The target is a tetratricopeptide repeat protein from Xanthomonas, or possibly one domain of it. The site combines a helix near the end of the chain, the tryptophan-rich tail that follows, and a neighbouring patch of strands and helix. Our binder is an antibody Fv. Every structure and binding outcome here is computed from models, and none is measured.

The target sequence: MTNFADVGAWLHGADMGELIQAKEALDRALQVKKDEDRIPALRVEACGLIVAYFRHGEEAKALEYLLQHHEEIAGEAICIRPVRLLQSEAEADLALRWW

The starting design: VH: QVQLVQSGAEVKKPGSSVKVSCKASGGTLSRSVVSWVRQAPGQGLEWMGWIIPVYGRTNYAQKFQGRVIITADESSNTAYMELNSLKSEDTAVYYCAKKPLPKSPFGPPTPSEQELIWGQGTMVTVSS VL: DIVLTQTPLSLPVSLGDQASISCRSSQSPLSLLLSENFHWYLQKPGQSPKLLIYKASNRASGVPDRFSGSGSGTDFTLKISRVEAEDLGVYFCSQRSKEEFMTFGAGTKLELK

Structure prediction before any mutation:
């Protein structure tokens, strides 16, 4: 287990090339951690608007939703799309839907 | 209980700017959609734009694009709407309104997530 | 731009009357999500607007069941089965489109005869 004080000491002694490489490695590691927080989900879209999210494996529930609302969903641009969902993005999408 | 309290009435000259504040109490603005709507005398309601403070995302009505700036200060729990290059037709009551972000992306929103809370309104008069 | 056309603009009633307010959208007759994005607001004298009906037919919290909303396509209706004094004010319809977050009708003033 690396002591964090050792990381700080290394950074203070590192040259510019080493600092650039360390930053790039950190950026890659952060992106991997972000992607790990994404979960599989189903996104229902209609006419370019996001209308609902369902959990992975809930295709039947998504279809049931569409059947229950078919009179209101009579357009041509309906899709159920598998996505890798970040919850914060979905929260914003749904809040904006219900005004 | 959440309340939105807006700044006081203002009288402005054409060509000037106004900045209306909207402070939340009893709840946070950060995880909300905050929208600004105005009502001119003898006219209905007109949407101006929204902000999601926690994400810093904004959207403006095309009519106001280039003239309106909507911001939020999370430390003071306050949203702001600034309207520039004022004209006499900008005379109106300006409202802020908020709705919370949902706790879950799955399933329909709960009744409490449907609650829309309005400020008391701010009269802005632009006299030519 | 979307135009929402409310009729009537003024609706004089007696207490206990049934009232009906109409709103017509100028959006294309694609019926997809029109009801999902359609709402009614009530603004009582001297007050800010309040949400009354969302998604065309769902009552907001605390709204009595004498209020009902209906509609499909581009035509929407708000009905009050028995008007009470607290129902007086201006009713606005609203609709979201892909291009505009909110558009409002001009309002219908419900007032005593």
């Amino acid at each position: 287990m690396t002591n964090f004080a050792d990381v700080g000491a290394w950074l203070h002694g590192a040259d510019m090339g080493e600092l650039i490489q360390a930053k790039e490695a950190l950026d890659r590691a952060l992106q991997v951690k972000k992607d790990e927080d994404r979960i599989p989900a189903l996104r229902v879209e209609a006419c370019g608007l996001i209308v609902a999210y369902f959990r992975h494996g809930e295709e039947a529930k998504a279809l049931e939703y569409l059947l229950q609302h078919h009179e209101e969903i009579a357009g041509e641009a309906i899709c159920i799309r598998p996505v890798r969902l970040l919850q914060s993005e979905a929260e914003a999408d749904l809040a904006l839907r219900w005004w | 209980q959440v309340q939105l309290v807006q700044s006081g009435a203002e009288v402005k000259k054409p060509g000037s700017s106004v900045k209306v504040s909207c402070k939340a109490s009893g709840g946070t603005l950060s995880r909300s959609v905050v929208s600004w709507v105005r009502q001119a005398p003898g006219q209905g309601l007109e949407w101006m734009g929204w902000i999601i403070p926690v994400y810093g995302r904004t959207n403006y009505a095309q009519k106001f694009q280039g003239r309106v700036i909507i911001t939020a200060d999370e430390s003071s729990n306050t949203a702001y709407m600034e309207l520039n290059s004022l004209k006499s037709e900008d005379t109106a009551v300006y409202y802020c309104a908020k709705k919370p972000l949902p706790k879950s992306p799955f399933g329909p929103p709960t009744p409490s997530e449907q609650e829309l809370i309005w400020g008391q309104g701010t009269m802005v008069t632009v006299s030519s | 731009d979307i135009v929402l056309t409310q009729t009537p603009l003024s609706l004089p009633v007696s207490l206990g009357d049934q009232a009906s307010i109409s709103c017509r959208s100028s959006q294309s007759p694609l019926s997809l999500l029109l009801s999902e994005n359609f709402h009614w607001y009530l603004q009582k004298p001297g007050q800010s607007p309040k949400l009354l009906i969302y998604k065309a037919s769902n009552r907001a919290s605390g709204v009595p069941d004498r209020f009902s909303g209906s509609g499909s396509g581009t035509d929407f209706t708000l009905k009050i089965s028995r008007v009470e004094a607290e129902d007086l004010g201006v009713y606005f319809c609203s609709q979201r489109s892909k291009e505009e977050f909110m558009t409002f009708g001009a309002g219908t003033k419900l007032e005593l005869k």

Numbering runs sequentially along each chain and follows no antibody scheme. Binder residues are marked heavy or light, and all others belong to the target. Each mutant is made from, and compared with, the best design so far, which we call the incumbent.

Is binding diminished in the mutant with heavy P105I and light R96Y? No, it is predicted to improve, and both edits are carried forward. In CDR-H3, heavy Ile105 keeps the proline's contacts with Gln87 and Ala90, gives up Leu85, and reaches Glu91 and Leu94. Nearby, heavy Gly107 gains a backbone hydrogen bond to Tyr53, and heavy Pro108 meets Phe54 and Tyr65. In CDR-L3, light Tyr96 trades a hydrogen bond to the Leu96 backbone for packing against Leu96 and Arg97. Removing a proline may let the heavy loop settle better, but neither edit can claim the credit alone.

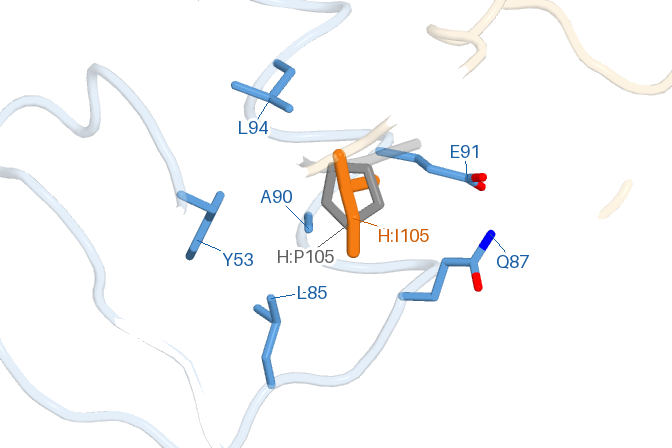
Heavy P105I near Gln87, Ala90, Glu91 and Leu94, with the old side chain gray, the new one orange and target residues blue. Only one of the repeated predictions is pictured each time, with dashes for its possible hydrogen bonds; some don't hold up in repeat predictions, and the text doesn't count them.

Do heavy K99I, I105V and F106V help or harm? They harm predicted binding. Heavy Ile99 still lies against Trp98 and Trp99, but lacks the lysine's hydrogen bond to the Trp98 backbone. Heavy Val105 loses Gln87, while heavy Val106 lets go of Ile39, Ala41 and Leu85. Both valines stay nonpolar, so the likely trouble with them is reach.

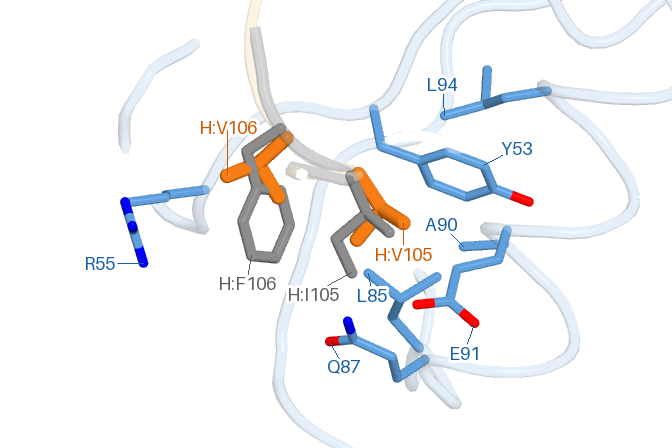
Heavy I105V and F106V with Tyr53, Arg55, Leu85, Gln87 and Leu94.

What is the net effect of light L30F, L32I and Y96H? A predicted loss. In CDR-L1, light Phe30 only grazes the target, as the leucine did. Light Ile32 keeps Ile73 and adds Glu72 and Ala74, but gives up packing and a backbone hydrogen bond with Glu76. Light His96 swaps packing on Leu96 for a hydrogen bond to its backbone. These exchanges point to no single cause.

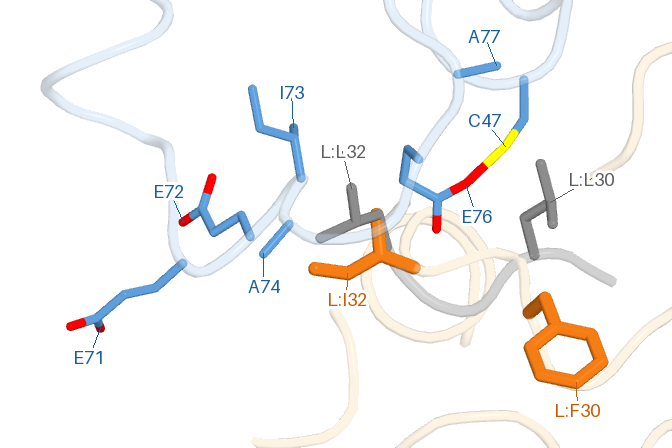
Light L32I and L30F near Glu72, Ile73, Ala74 and Glu76.

Does binding weaken with heavy F106H and light S35N? Yes, the models say it does. Heavy Phe106 spans Ile39, Ala41, Tyr53, Phe54, Arg55 and Leu85, whereas histidine holds only Phe54 and Arg55. A smaller, more polar ring probably suits this largely nonpolar patch less well. Light position 35 merely brushes Glu72 either way, though light Leu32 loses its backbone hydrogen bond to Glu76.

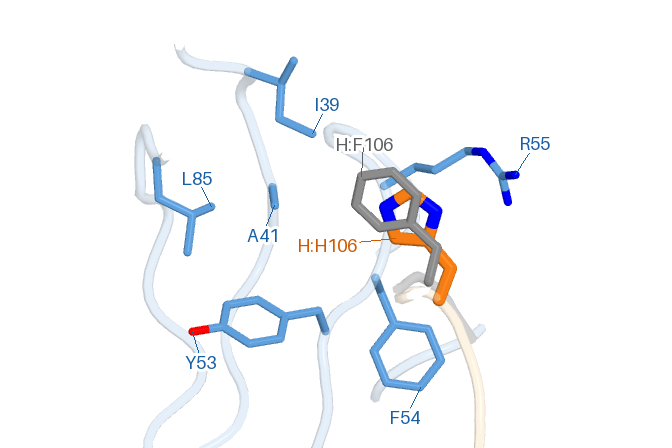
Heavy F106H among Ile39, Ala41, Tyr53, Phe54, Arg55 and Leu85.

Are heavy R57T, heavy P102E and light L32I a help or a harm? Neither, really: predicted binding is about the same, and the incumbent stays. Heavy Glu102 leaves the proline's place against Glu91, Leu94 and Ala95 to form a salt bridge with Arg97 and a hydrogen bond with Trp98. Light Ile32 loses its hold on Ile73 and Glu76, and heavy position 57 stays marginal. New polar contacts may be offsetting lost packing.

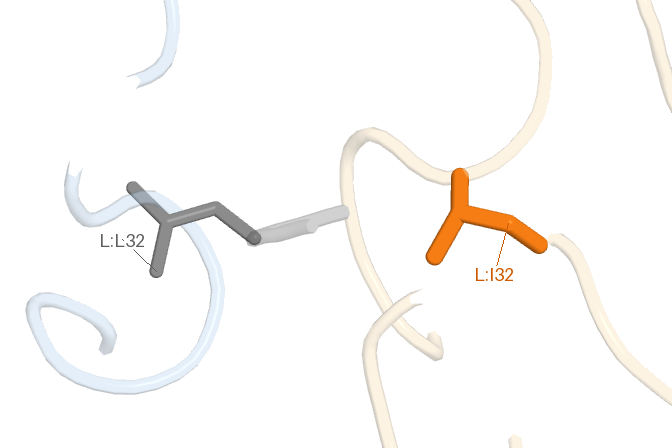
Light L32I, with the old binder laid onto the new pose and no target residue close enough to draw.

Where do heavy I105Y, heavy P109V and light L30H leave us on balance? With weaker predicted binding. Heavy Tyr105 touches Leu85, Gln87 and Ala90, as the original proline did, and misses Glu91 and Leu94. Heavy Val109 moves to Trp98 from the proline's place on Ala52 and Tyr65. Light His30 meets Glu76, but light Leu32 loses it. Extra bulk in CDR-H3 seems to redirect contacts without improving the fit.

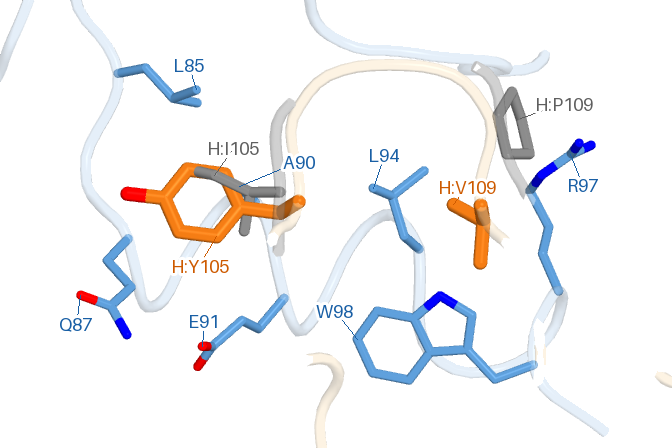
Heavy I105Y and P109V with Leu85, Gln87, Ala90, Leu94 and Trp98.

Is binding reduced by heavy Q114P, light L33F and light S35I? No, it is predicted to strengthen, and this mutant becomes the incumbent. Light Phe33 keeps the leucine's contact with Ala46 and extends to Leu49 and Val51, a nonpolar surface well suited to a broad ring. Heavy Pro114 only skims Trp98, and light Ile35 has no lasting contact. The phenylalanine is the most visible explanation, although it is not tested alone.

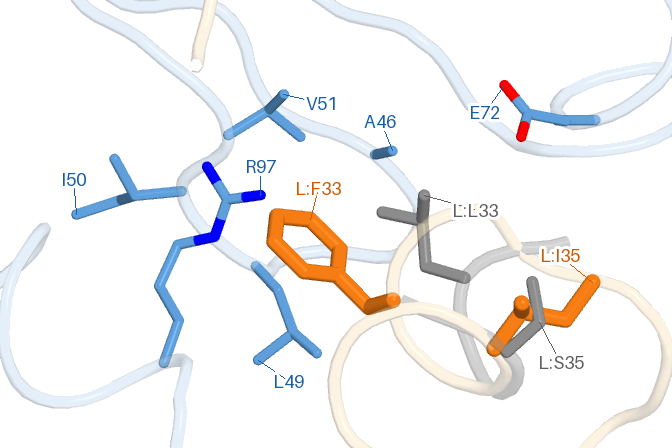
Light L33F and S35I near Ala46, Leu49, Val51 and Glu72.

Put plainly, do heavy F106H, light L30Y and light L32M help or harm? The prediction is that they harm. Light Tyr30 gains packing on Glu76, and light Met32 adds Ala46 and a backbone hydrogen bond to Glu72. Yet heavy His106 again retreats to Phe54 and Arg55. Seeing the same retreat with different companion edits strengthens the case against the histidine.

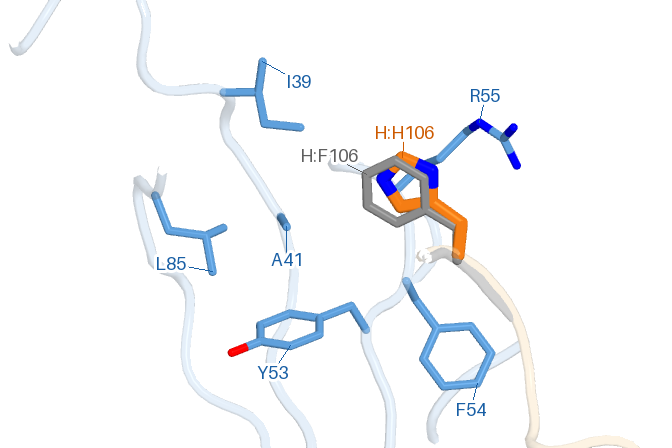
Heavy F106H beside Ile39, Ala41, Tyr53, Phe54, Arg55 and Leu85.

What is the net result of heavy K98L and light Y96K? Essentially no predicted change, so neither is kept. Heavy position 98 has almost no contact to lose. Light Lys96 gives up the tyrosine's packing on Leu96 and Arg97, while light Phe33 trades Leu49 for Ile73. This suggests that the ring at light position 96 is dispensable.

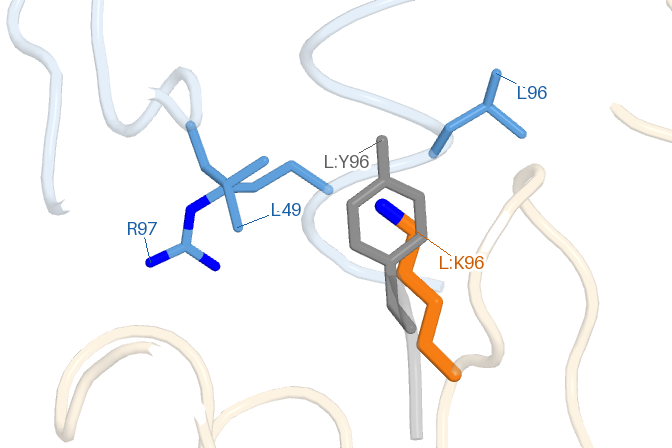
Light Y96K near Leu49, Leu96 and Arg97.

Is binding diminished by heavy I105G and P109F? Yes, and the predicted drop is large. With no side chain, heavy Gly105 only brushes the helix that isoleucine packed against, and it may loosen the loop too. Heavy Phe109 leaves Val51, Ala52 and Tyr65 for Arg97, Trp98 and Trp99. These new neighbours apparently cannot make up for the two patches vacated.

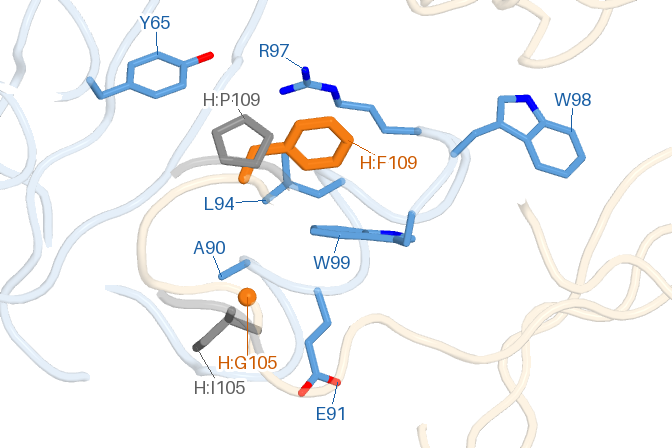
Heavy P109F and I105G with Tyr65, Ala90, Leu94, Arg97, Trp98 and Trp99.

Do heavy R31K, heavy F106I and light F33M work for the binder or against it? Strongly against it, by prediction. In CDR-H1, heavy Lys31 keeps the positive charge but loses the salt bridge to Glu91, perhaps for want of arginine's reach. Heavy Ile106 retains only Arg55, and light Met33 scarcely reaches Leu49. Both replacements are hydrophobic, so the size and flatness of the lost rings probably matter.

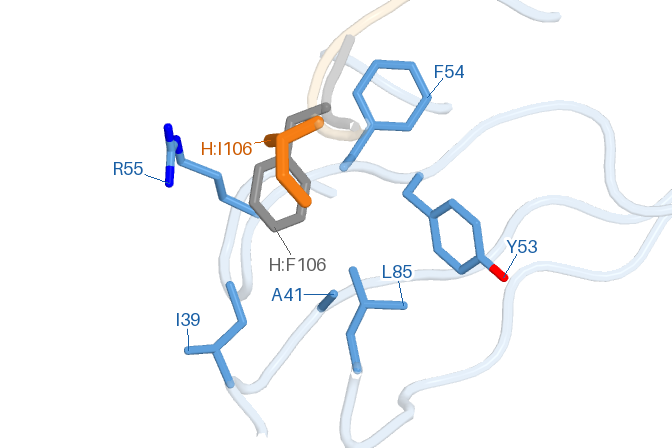
Heavy F106I with Ile39, Ala41, Tyr53, Phe54, Arg55 and Leu85.

What do heavy P108L, heavy P109E and light F33S add up to? A large predicted loss. Heavy Leu108 preserves packing on Phe54 and Tyr65, but heavy Glu109 abandons Val51, Ala52 and Tyr65, a poor setting for a charge. Light Ser33 keeps only Leu49, so both positions let go of Val51. New hydrogen bonds from light Asn37 to the backbone of Arg97 and Trp98 do not rescue the mutant.

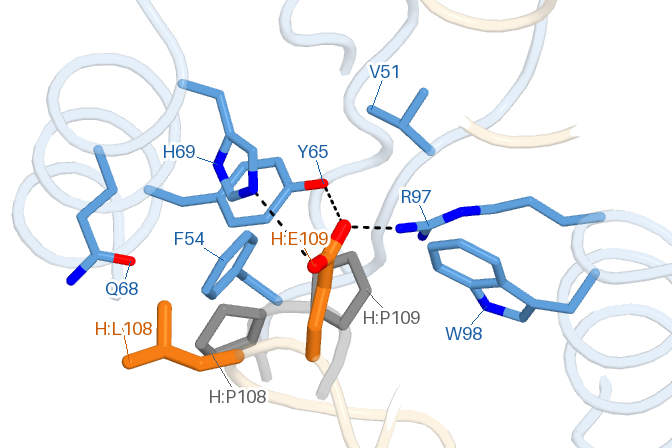
Heavy P109E and P108L near Val51, Phe54, Tyr65 and Trp98.

Does binding suffer with heavy I52W, heavy L116M and light F33S? Yes, it is predicted to fall sharply. Light Ser33 this time makes no stable contact at all. Heavy Met116 keeps Trp99, and heavy Trp52, in CDR-H2, adds Ala95 to Ala92. However, heavy Val33 loses Leu96 and Trp99, and heavy Ser35 also loses Trp99. The bulky tryptophan may be prying this region apart, compounding the loss of the light-chain ring.

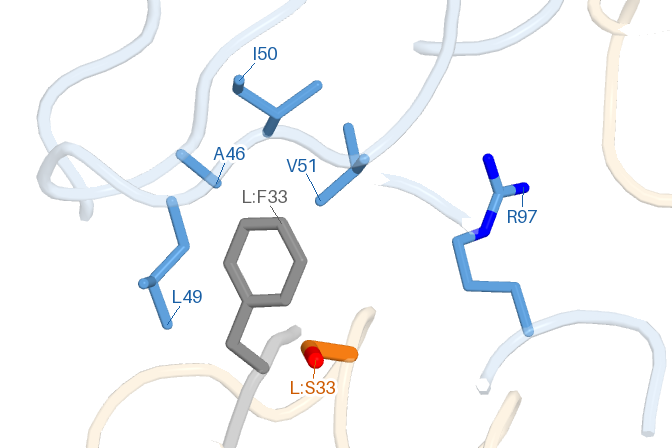
Light F33S near Ala46, Leu49, Val51 and Arg97.

Do heavy S104D, heavy P111V and light N37S help or harm? They help predicted binding, and all three join the incumbent. Heavy Asp104 grazes Arg55 where the serine grazed Leu94. Heavy position 111 has no steady contact before or after, and light Ser37 drops the asparagine's faint contacts with the tail. Charge attraction or altered loop shape might contribute, but the contacts do not explain the gain.

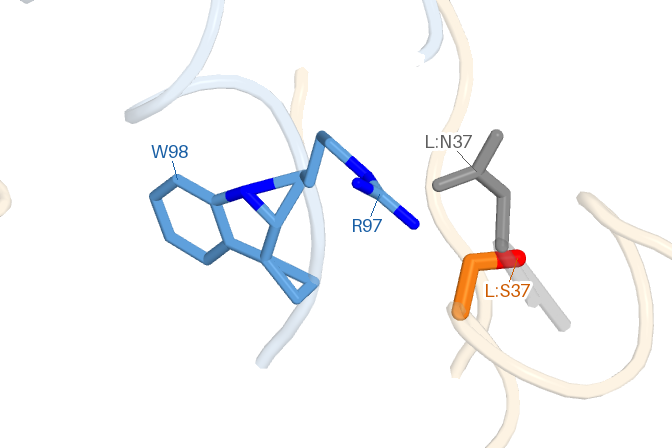
Light N37S near Arg97 and Trp98.

What is the net effect of heavy Y55N, P102V and P109R? A steep predicted loss. Heavy Asn55 forfeits the tyrosine's packing on Ser88 and Glu91, along with its hydrogen bond to Glu91. Heavy Arg109 keeps Val51 but leaves Ala52 and Tyr65, and brings a positive charge close to Arg97, where repulsion is likely. Heavy Val102 gains a backbone hydrogen bond to Glu91, and heavy Arg57 a salt bridge to Asp93, apparently too little to compensate.

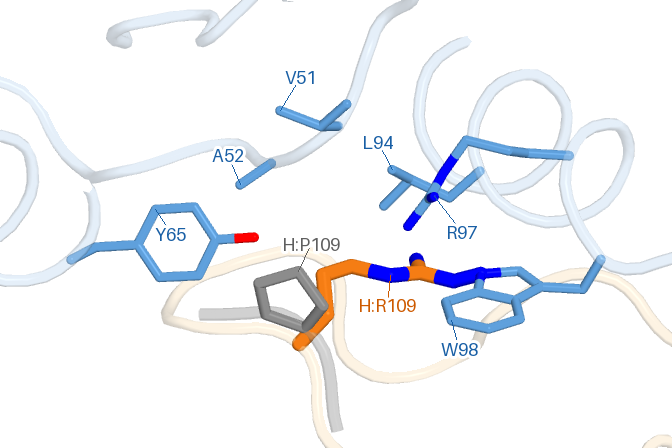
Heavy P109R among Val51, Ala52, Tyr65, Leu94, Arg97 and Trp98.

Is binding lessened by heavy K99L, heavy L116V and light E36Q? No, it is predicted to stay about level, and the incumbent stands. Heavy Leu99 loses Trp98, but it and heavy Val116 both still pack against Trp99. Light Gln36, being neutral, loses the salt bridge to Arg97. Neither that bridge nor the charge of heavy Lys99 seems essential.

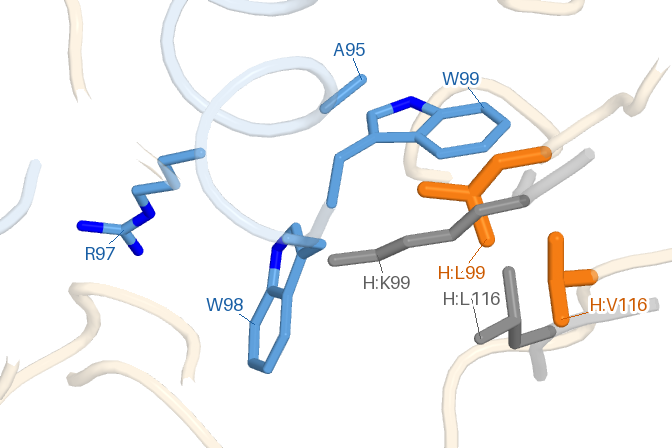
Heavy K99L and L116V with Ala95, Arg97, Trp98 and Trp99.

Is the binder helped or harmed by heavy L101S, heavy L116S and light F101Y? Harmed, the models predict. Heavy Ser101 loses Glu91, and heavy Ser116, unlike the methionine and valine tried there, hardly reaches Trp99. Light Tyr101 loses both Leu96 and Trp99, perhaps because its hydroxyl fits badly. Heavy Val33 and heavy Ser35 also part from Trp99, so much of the enclosure around that tryptophan comes undone.

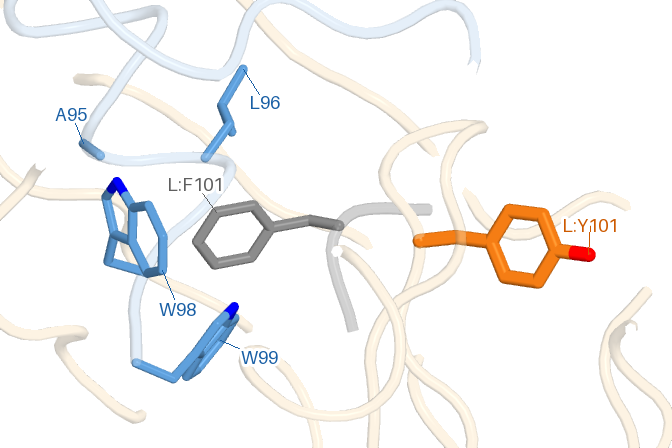
Light F101Y near Ala95, Leu96, Trp98 and Trp99.

How does the balance fall with heavy R31K and F106L? Toward weaker predicted binding. Heavy Lys31 again fails to keep the salt bridge with Glu91. Heavy Leu106 holds Tyr53, Phe54 and Arg55 but loses Ile39 and Leu85. Like valine, histidine and isoleucine before it, leucine covers only part of the phenylalanine's patch.

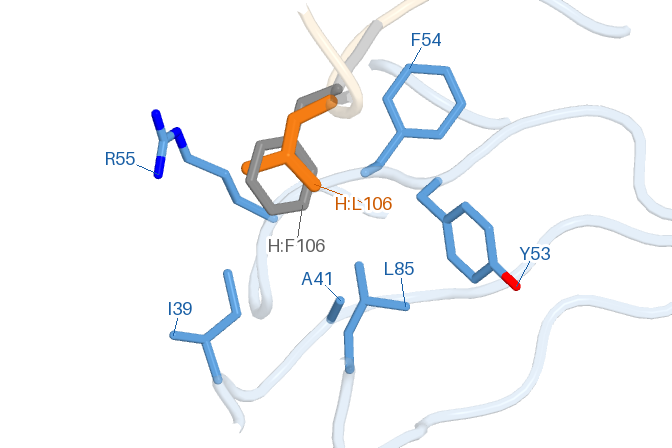
Heavy F106L with Ile39, Ala41, Tyr53, Phe54, Arg55 and Leu85.

The best design overall therefore carries heavy S104D, P105I, P111V and Q114P, with light L33F, S35I, N37S and R96Y. It is predicted to bind far better than the start, with moderate confidence in the modelled interface.

Its sequence: VH: QVQLVQSGAEVKKPGSSVKVSCKASGGTLSRSVVSWVRQAPGQGLEWMGWIIPVYGRTNYAQKFQGRVIITADESSNTAYMELNSLKSEDTAVYYCAKKPLPKDIFGPPTVSEPELIWGQGTMVTVSS VL: DIVLTQTPLSLPVSLGDQASISCRSSQSPLSLFLIESFHWYLQKPGQSPKLLIYKASNRASGVPDRFSGSGSGTDFTLKISRVEAEDLGVYFCSQYSKEEFMTFGAGTKLELK

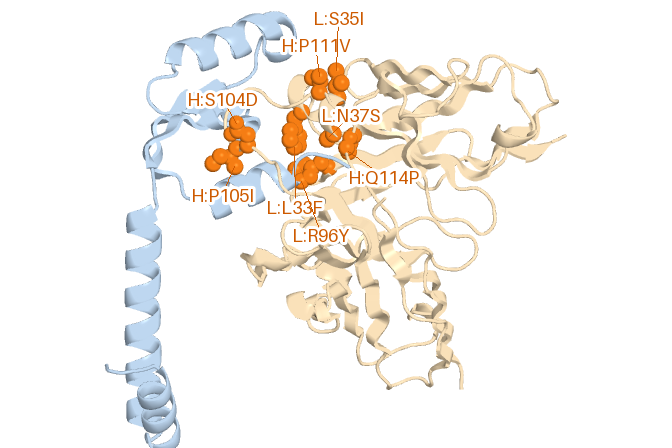
The whole final complex, with the target pale blue, the binder pale orange and side chains that differ from the start as orange spheres.

So what does this target want? Remembering that the edits always come in groups, the predictions favor phenylalanine at heavy 106, spread over the strand patch around Tyr53 and Phe54. Beside it, they favor isoleucine at heavy 105 against the Gln87 to Leu94 helix, and compact proline at heavy 109 against Val51, Ala52 and Tyr65. They also favor an aromatic ring at light 33 near Leu49, and arginine at heavy 31 and tyrosine at heavy 55 to engage Glu91. Trp99 appears to need a nonpolar enclosure, including light Phe101 and a hydrophobic side chain at heavy 116.

The predictions disfavor giving up either ring at heavy 106 or light 33, stripping the side chain from heavy 105, putting bulk or charge at heavy 109, and making the surroundings of Trp99 more polar. Heavy 99, light 36 and light 96 look more forgiving. In these models, an extra hydrogen bond or salt bridge seldom repays the loss of well-fitted nonpolar packing.